The target was a flavodoxin-like domain-containing protein.

Target sequence: MDYQGKKCLIAYFSHAGMNYVSGKIVDLPVGNTERAAQMLRLFTGGDLFHIRTASVYPNDYQEVVKIAKKEKADNARPVLERDIDSIDDYDVIFLGYPNWCGTMPMALWTFLENHDFTDKTIYPFCTHEGSGVGHSLEDIHALCPTAKLGKSLALLGTTIEDAEDDIRRWLRD

Starting antibody Fv, numbered sequentially along each chain: VH: QVQLVQSGAEVKKPGASVKVSCKASGYTFTDYYMNWVRQAPGQGLEWMGEISRGGRIKYYDEKFQGRVTMTRDTSISTAYMELSRLRSDDTAVYYCARALLDSGFSADYWGQGTTVTVSS VL: DIQMTQSPSFLSASVGDRVTITCRASQSINKYLAWYQQKPEKAPKRLIYKASTLASGVPSRFSGSGSGTEFTLTISSLQPEDFATYYCQQNLTIHLTFGQGTKLEIK

Predicted starting complex, target first:
Amino acid sequence: MDYQGKKCLIAYFSHAGMNYVSGKIVDLPVGNTERAAQMLRLFTGGDLFHIRTASVYPNDYQEVVKIAKKEKADNARPVLERDIDSIDDYDVIFLGYPNWCGTMPMALWTFLENHDFTDKTIYPFCTHEGSGVGHSLEDIHALCPTAKLGKSLALLGTTIEDAEDDIRRWLRD
Amino acid sequence: QVQLVQSGAEVKKPGASVKVSCKASGYTFTDYYMNWVRQAPGQGLEWMGEISRGGRIKYYDEKFQGRVTMTRDTSISTAYMELSRLRSDDTAVYYCARALLDSGFSADYWGQGTTVTVSS
Amino acid sequence: DIQMTQSPSFLSASVGDRVTITCRASQSINKYLAWYQQKPEKAPKRLIYKASTLASGVPSRFSGSGSGTEFTLTISSLQPEDFATYYCQQNLTIHLTFGQGTKLEIK
Repeated sequence: MDYQGKKCLIAYFSHAGMNYVSGKIVDLPVGNTERAAQMLRLFTGGDLFHIRTASVYPNDYQEVVKIAKKEKADNARPVLERDIDSIDDYDVIFLGYPNWCGTMPMALWTFLENHDFTDKTIYPFCTHEGSGVGHSLEDIHALCPTAKLGKSLALLGTTIEDAEDDIRRWLRD
Repeated sequence: QVQLVQSGAEVKKPGASVKVSCKASGYTFTDYYMNWVRQAPGQGLEWMGEISRGGRIKYYDEKFQGRVTMTRDTSISTAYMELSRLRSDDTAVYYCARALLDSGFSADYWGQGTTVTVSS
Repeated sequence: DIQMTQSPSFLSASVGDRVTITCRASQSINKYLAWYQQKPEKAPKRLIYKASTLASGVPSRFSGSGSGTEFTLTISSLQPEDFATYYCQQNLTIHLTFGQGTKLEIK
């Protein structure tokens, strides 16, 4: 992985609060994808950008699932609370997201469509509870055809606190 | 000989704004993050926010969201923190502090502090 | 947010004493903790980062230990110039948080 000496952006979506973890609904004060993004910042020096929707997802897990399914079915572009004004300064984009409904949350479509990724390298990192990356890599490629799509990392949310070695190994590859 | 030199003390009325400057020297300004931390009289340290190396990304503590704006001007190696709609409980010493990636974003150098007094 | 709790809030000790200040995080922060010293009317000065790494120019009587949720700052032989307030800070998350401080007074 060729990120050293390059300017890195760590753009991620993460949902704190009630989440499905290891067969149970658990209240996470920090979402699993955010935990991974913070470790990645400490290892790479990348700038963190938390992709947030203008409308807040509810704390109730079942309501979040319902909204996520509807957003995917409607091919929605959730409005972002704030977007970075330009990614031109970055050569490498670490793109982080949970697996929602077999792919990335629709907020990532909004983010990816708002910026030009030509000549940038995208390294996806996806948190999941057993489904891996789903169709997210194909969706990223379709949204960013002029970017280089680098090696992805799938992280099990159940063991996210122990993911440091997995992230370090991924960065060495 | 890293130095962070802040603007002078300010006295403001409630409802006004203040803009504190922090001029950096002795290092490559754009390689480091800048933090702003305040300390009310007799109180502990309170993190306000951080601005990225290029200035494009800003992280504000929720307490200050909507009232604080952090910027930087790379042509003169100067960071700025502006706090609007001032209240008496904003009376504090305001510090800039540079953050070092290799030290886990701990602050290795601090400005001398800028006293902001908000009085009715 | 990750809450940082220091103990004690006040400590009185004599020159030559071994002094220990503790810091507890509300959740694991691995080793991403820093210690600062602040003398009256001065900016803070970093003593320790990454839990146990001594910052440049800091006397070797200062040391840090711990990981996860429990951390300590130790002064092995207290000197008169060590009268100050000491703060821990977690650096794991975007929203950095400080402990409430420990004021060290010399008897």

All structures and binding outcomes here were computed, and none was measured.

The first design carried VH L101V, in CDR-H3, where leucine had rested against target G45. The variant was predicted to bind more tightly than the start and became the running best. Valine touched both target G45 and L42, although VL I94 lost contact with target L48. Its shape perhaps suited this junction of helix and loop better than leucine's.

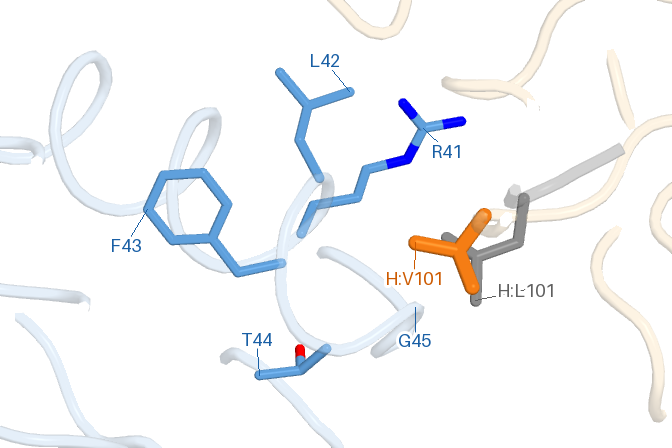
VH L101V beside target R41 to G45, with the old side chain gray, the new one orange and target residues blue. Dashes in these pictures mark polar contacts in a single prediction; some don't hold up in repeat predictions, and the text doesn't count them.

VL Y32F/L92I changed a tyrosine lying against target L42 and a leucine grazing target Q38 and L42. The predicted binding outlook was neutral, and the running best stood. Phenylalanine kept the contact with L42, which isoleucine still brushed, suggesting that the tyrosine hydroxyl was dispensable.

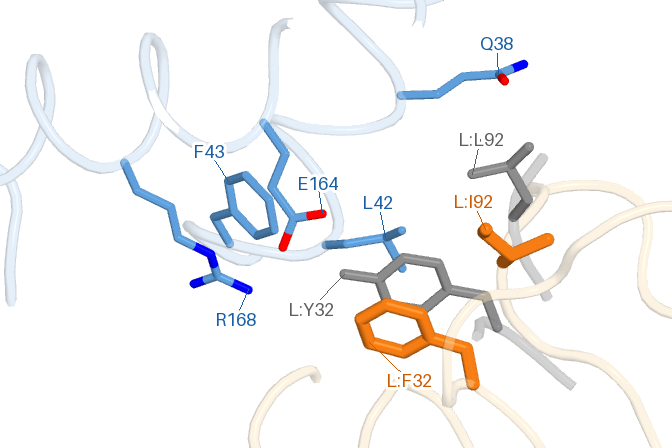
VL Y32F/L92I near target Q38, L42 and F43.

Next came VH E50W/G104M with VL T93N. VH E50 had formed a salt bridge with target R41, while VH G104 and VL T93 had skimmed target L42 and Q38, respectively. Binding-wise, the variant was predicted to be severely impaired, and it was dropped. It could not be placed reliably on the target. Trading a charge partner for a bulky ring was a plausible cause, though that mutation was never isolated.

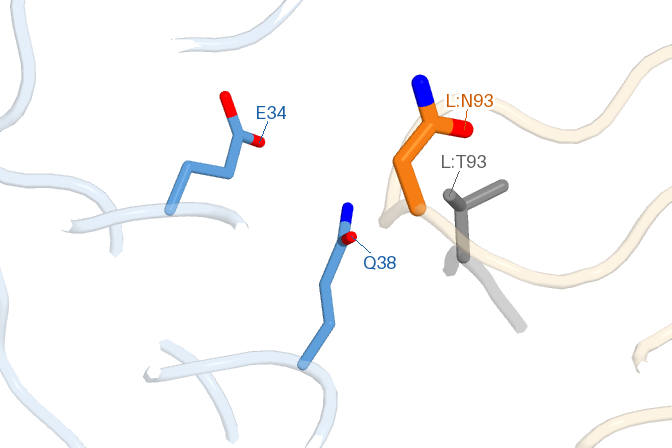
VL T93N near target E34 and Q38.

VH Y33N/I57V/F105D replaced a tyrosine hydrogen-bonded to target D47 and the G45 and G46 backbone, an isoleucine against target I84, and a phenylalanine covering target R41, L42 and G45. The expected effect on affinity was strongly detrimental, and nothing was kept. No dependable binding geometry emerged. Losing two aromatic rings may have removed both packing and hydrogen bonds, but the blame could not be apportioned.

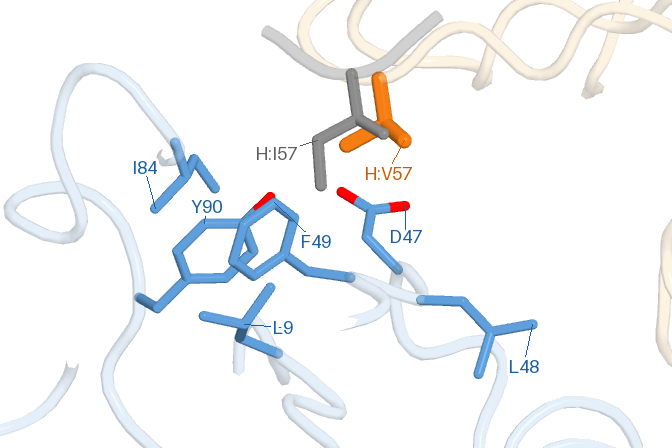
VH I57V near target L9, D47, F49 and I84.

VH V101H with VL T93N altered the valine against target L42 and G45 and the threonine at the edge of target Q38. The bottom line was improved predicted binding, and both mutations entered the running best. Histidine lay against target T44 and G45, asparagine lightly touched target Q38 and R41, and VH I57 gained contact with target D47. A flat, polar ring may have suited the threonine and nearby backbone, although either mutation could have contributed.

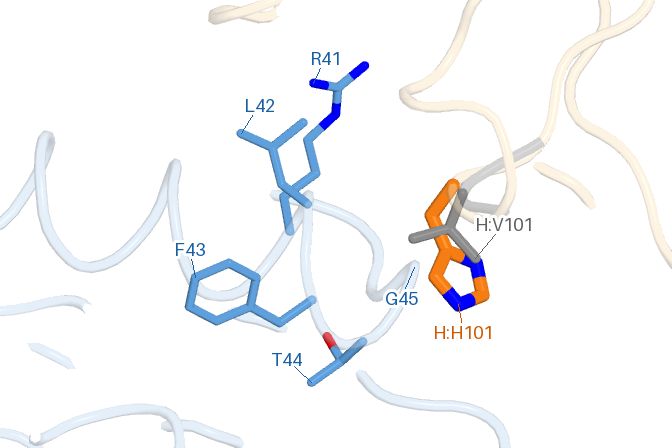
VH V101H beside target L42, T44 and G45.

VH G104L added a side chain where glycine had made no lasting contact. The variant was expected to bind less tightly than the running best and was set aside. Leucine only grazed target L42. VL N30 and Y32 gained hydrogen bonds to target E164, but VL K50 came close to the similarly charged target R168. That repulsion, or the loss of glycine's backbone freedom, may have outweighed the new bonds.

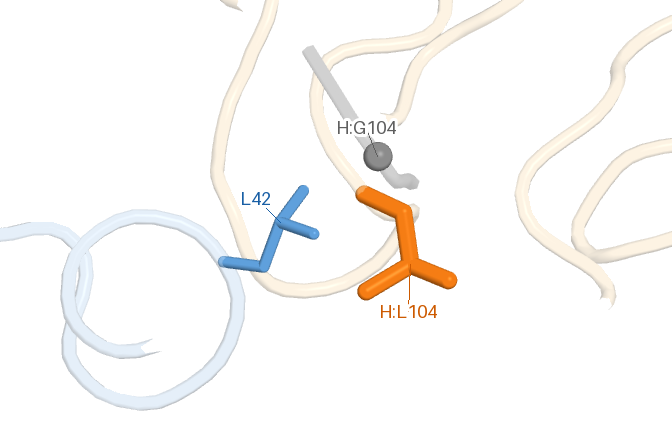
VH G104L near target L42.

VH H101P removed the histidine lying against target T44 and G45. The computed binding outlook was strongly negative, so histidine stayed. Proline retained only G45, while VL N93 gained a hydrogen bond to target Q38. The missing T44 contact and proline's constraint on the loop were likely costs.

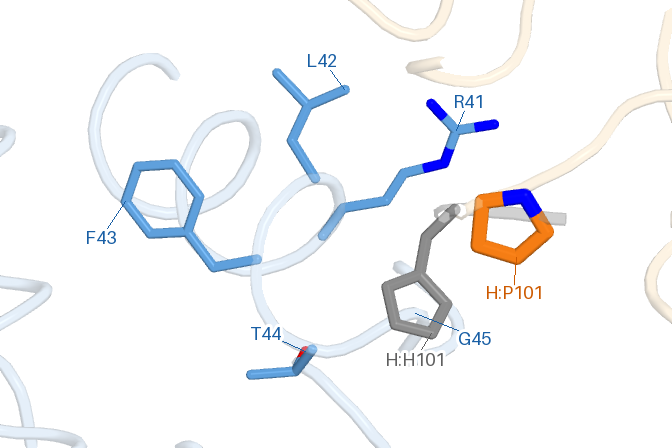
VH H101P beside target R41 to G45.

VH I57W/H101T changed the same histidine along with the isoleucine touching target D47 and I84. For binding, the variant was modelled as greatly impaired, and it was discarded. Its position on the target was uncertain, leaving no contacts to explain the result. Tryptophan may have been too large, or threonine too short to replace histidine.

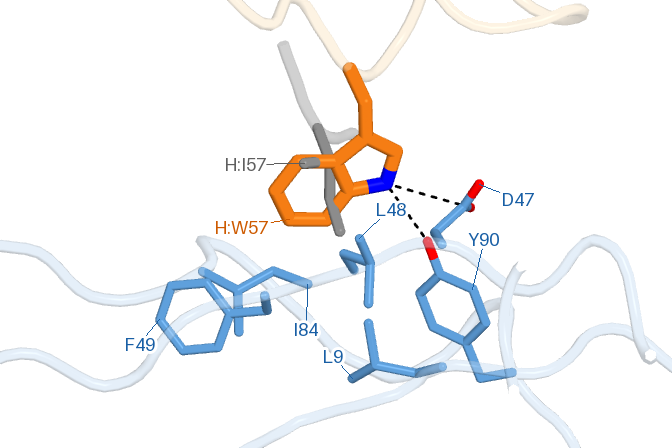
VH I57W near target L9, D47, F49 and I84.

VL I94V shortened a CDR-L3 side chain that met target R41 and L48. No effect on affinity was expected, and isoleucine was retained. Valine held on to R41 but no longer reached L48, suggesting that this particular contact contributed little.

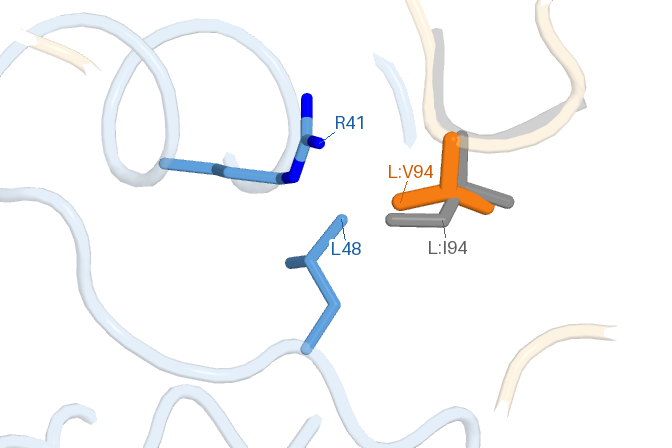
VL I94V beside target R41 and L48.

VH Y59V was combined with VL Y32M/I94Q. VH Y59 had leaned on target L48 and hydrogen-bonded to its backbone, VL Y32 had touched target L42, and VL I94 had met target R41 and L48. The net prediction was poorer binding, and the running best stood. Both new VL residues kept those contacts, but valine made no stable one. VH Y33 also lost its bonds to the target backbone, although VH R56 and I57 picked up target I84 and F49, respectively. The lost hydrogen bonds offered a likely explanation.

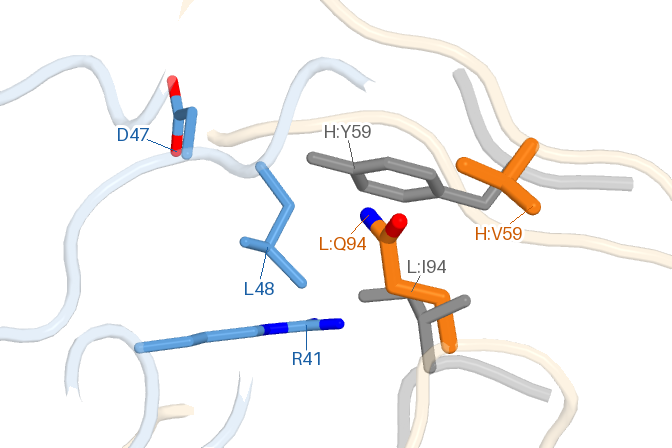
VL I94Q and VH Y59V near target R41, D47 and L48.

VH H101L restored the original leucine in place of the histidine against target T44 and G45. The variant was predicted to bind far less tightly than the running best and was rejected. Leucine touched target L42 and G45, and the VL I94 backbone gained a hydrogen bond to target Q38. With VL N93 still present, this comparison isolated histidine's advantage over leucine, which plausibly came from reaching target T44.

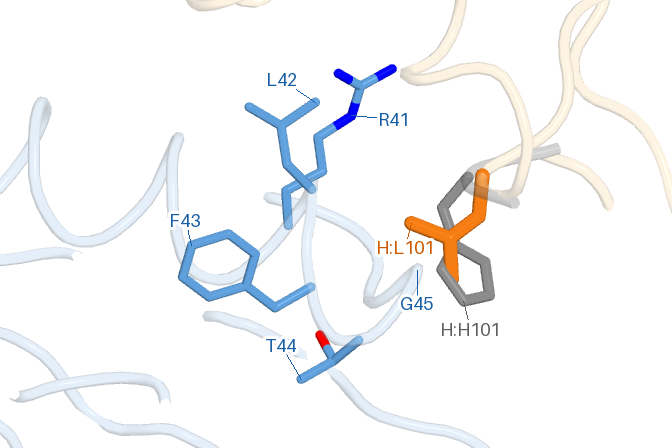
VH H101L beside target L42, T44 and G45.

VH R53Y/I57F came with VL Y32W. VH R53 had hydrogen-bonded to the target G45 backbone, VH I57 had touched target D47 and I84, and VL Y32 had met target L42. The predicted binding outlook was positive, and this design became the running best. Tyrosine kept the backbone bond while lying against target G45 and D47, phenylalanine added target L9 and F49, and tryptophan added target F43.

Nearby, VH R56 gained a hydrogen bond to the target S86 backbone and contact with target Y90. VH F105 exchanged target L42 for G45, and VH Y33 lost its bonds to the target backbone. Broader aromatic coverage of hydrophobic surface probably helped, but no single mutation could be credited.

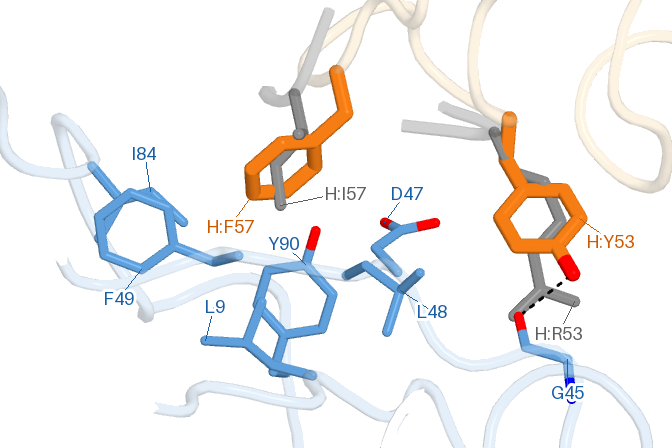
VH R53Y/I57F near target L9, G45, D47, F49 and I84.

VH Y59Q with VL N30Y/K31E replaced the tyrosine holding target L48, an asparagine hydrogen-bonded to target E164, and a lysine near the like-charged target R168. Binding-wise, the variant was predicted to be impaired, and it was not kept. Glutamine made no steady contact, VL Y30 met target M39 instead of E164, and a backbone hydrogen bond from VL I94 to target Q38 disappeared. VL E31 formed a salt bridge with target R168 but sat near target E164. The charge reversal apparently traded one repulsion for another, in a design that also lost hydrogen bonds.

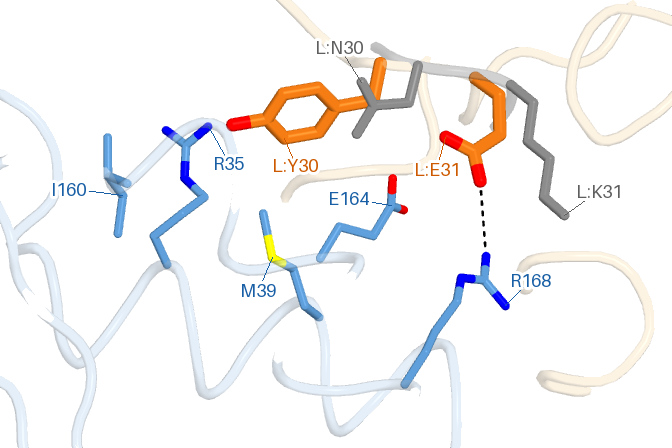
VL N30Y/K31E near target M39, E164 and R168.

VH Y59M with VL L92V changed that tyrosine again, together with the leucine skimming target Q38 and L42. The bottom line was much poorer predicted binding, and neither mutation was retained. Valine kept the same faint contacts, whereas methionine found no stable partner and VL I94 again lost its bond to target Q38. Losing tyrosine's ring and hydroxyl was the likelier cause, although VH Y59 was never mutated alone.

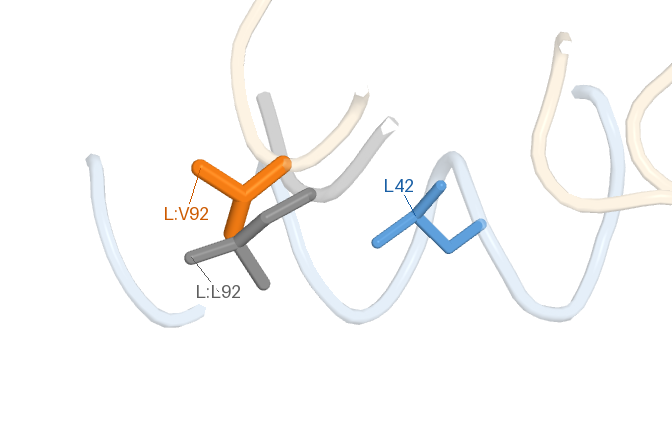
VL L92V near target L42.

The best design overall carried VH R53Y/I57F/L101H and VL Y32W/T93N. It had a confidently modelled interface and was predicted to bind far better than the start.

Final sequence: VH: QVQLVQSGAEVKKPGASVKVSCKASGYTFTDYYMNWVRQAPGQGLEWMGEISYGGRFKYYDEKFQGRVTMTRDTSISTAYMELSRLRSDDTAVYYCARALHDSGFSADYWGQGTTVTVSS VL: DIQMTQSPSFLSASVGDRVTITCRASQSINKWLAWYQQKPEKAPKRLIYKASTLASGVPSRFSGSGSGTEFTLTISSLQPEDFATYYCQQNLNIHLTFGQGTKLEIK

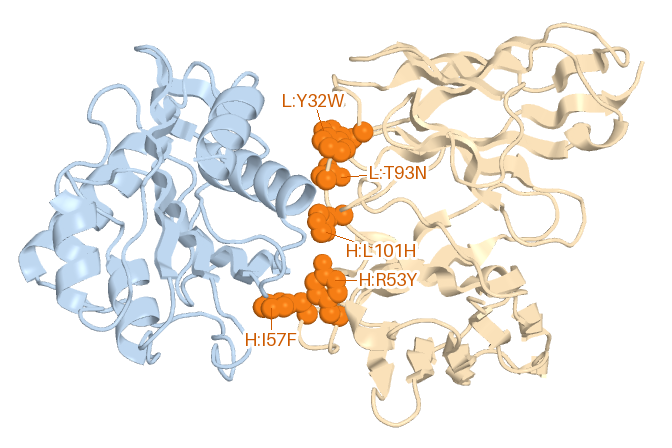
The whole final complex, with the target pale blue, the binder pale orange and side chains that differ from the start as orange spheres.

The predictions favored aromatic packing around preserved polar contacts. The clearest preference was histidine at VH 101, against target T44 and G45. Favored as a group were VH Y53 over target G45 and D47, VH F57 against target L9, F49 and I84, and VL W32 on target L42 and F43. The retained polar contacts paired VH E50 with target R41, VH R56 with target D89, VH Y33 with target D47, and VH Y59 with the target L48 backbone.

Conservative hydrophobic swaps such as VL L92I and I94V were tolerated. The predictions argued against leucine or proline at VH 101 and leucine at VH 104. With less certainty, because the mutations came in combinations, they also disfavored tryptophan at VH 57 and giving up the charge of VH E50 or the rings of VH Y33, Y59 and F105.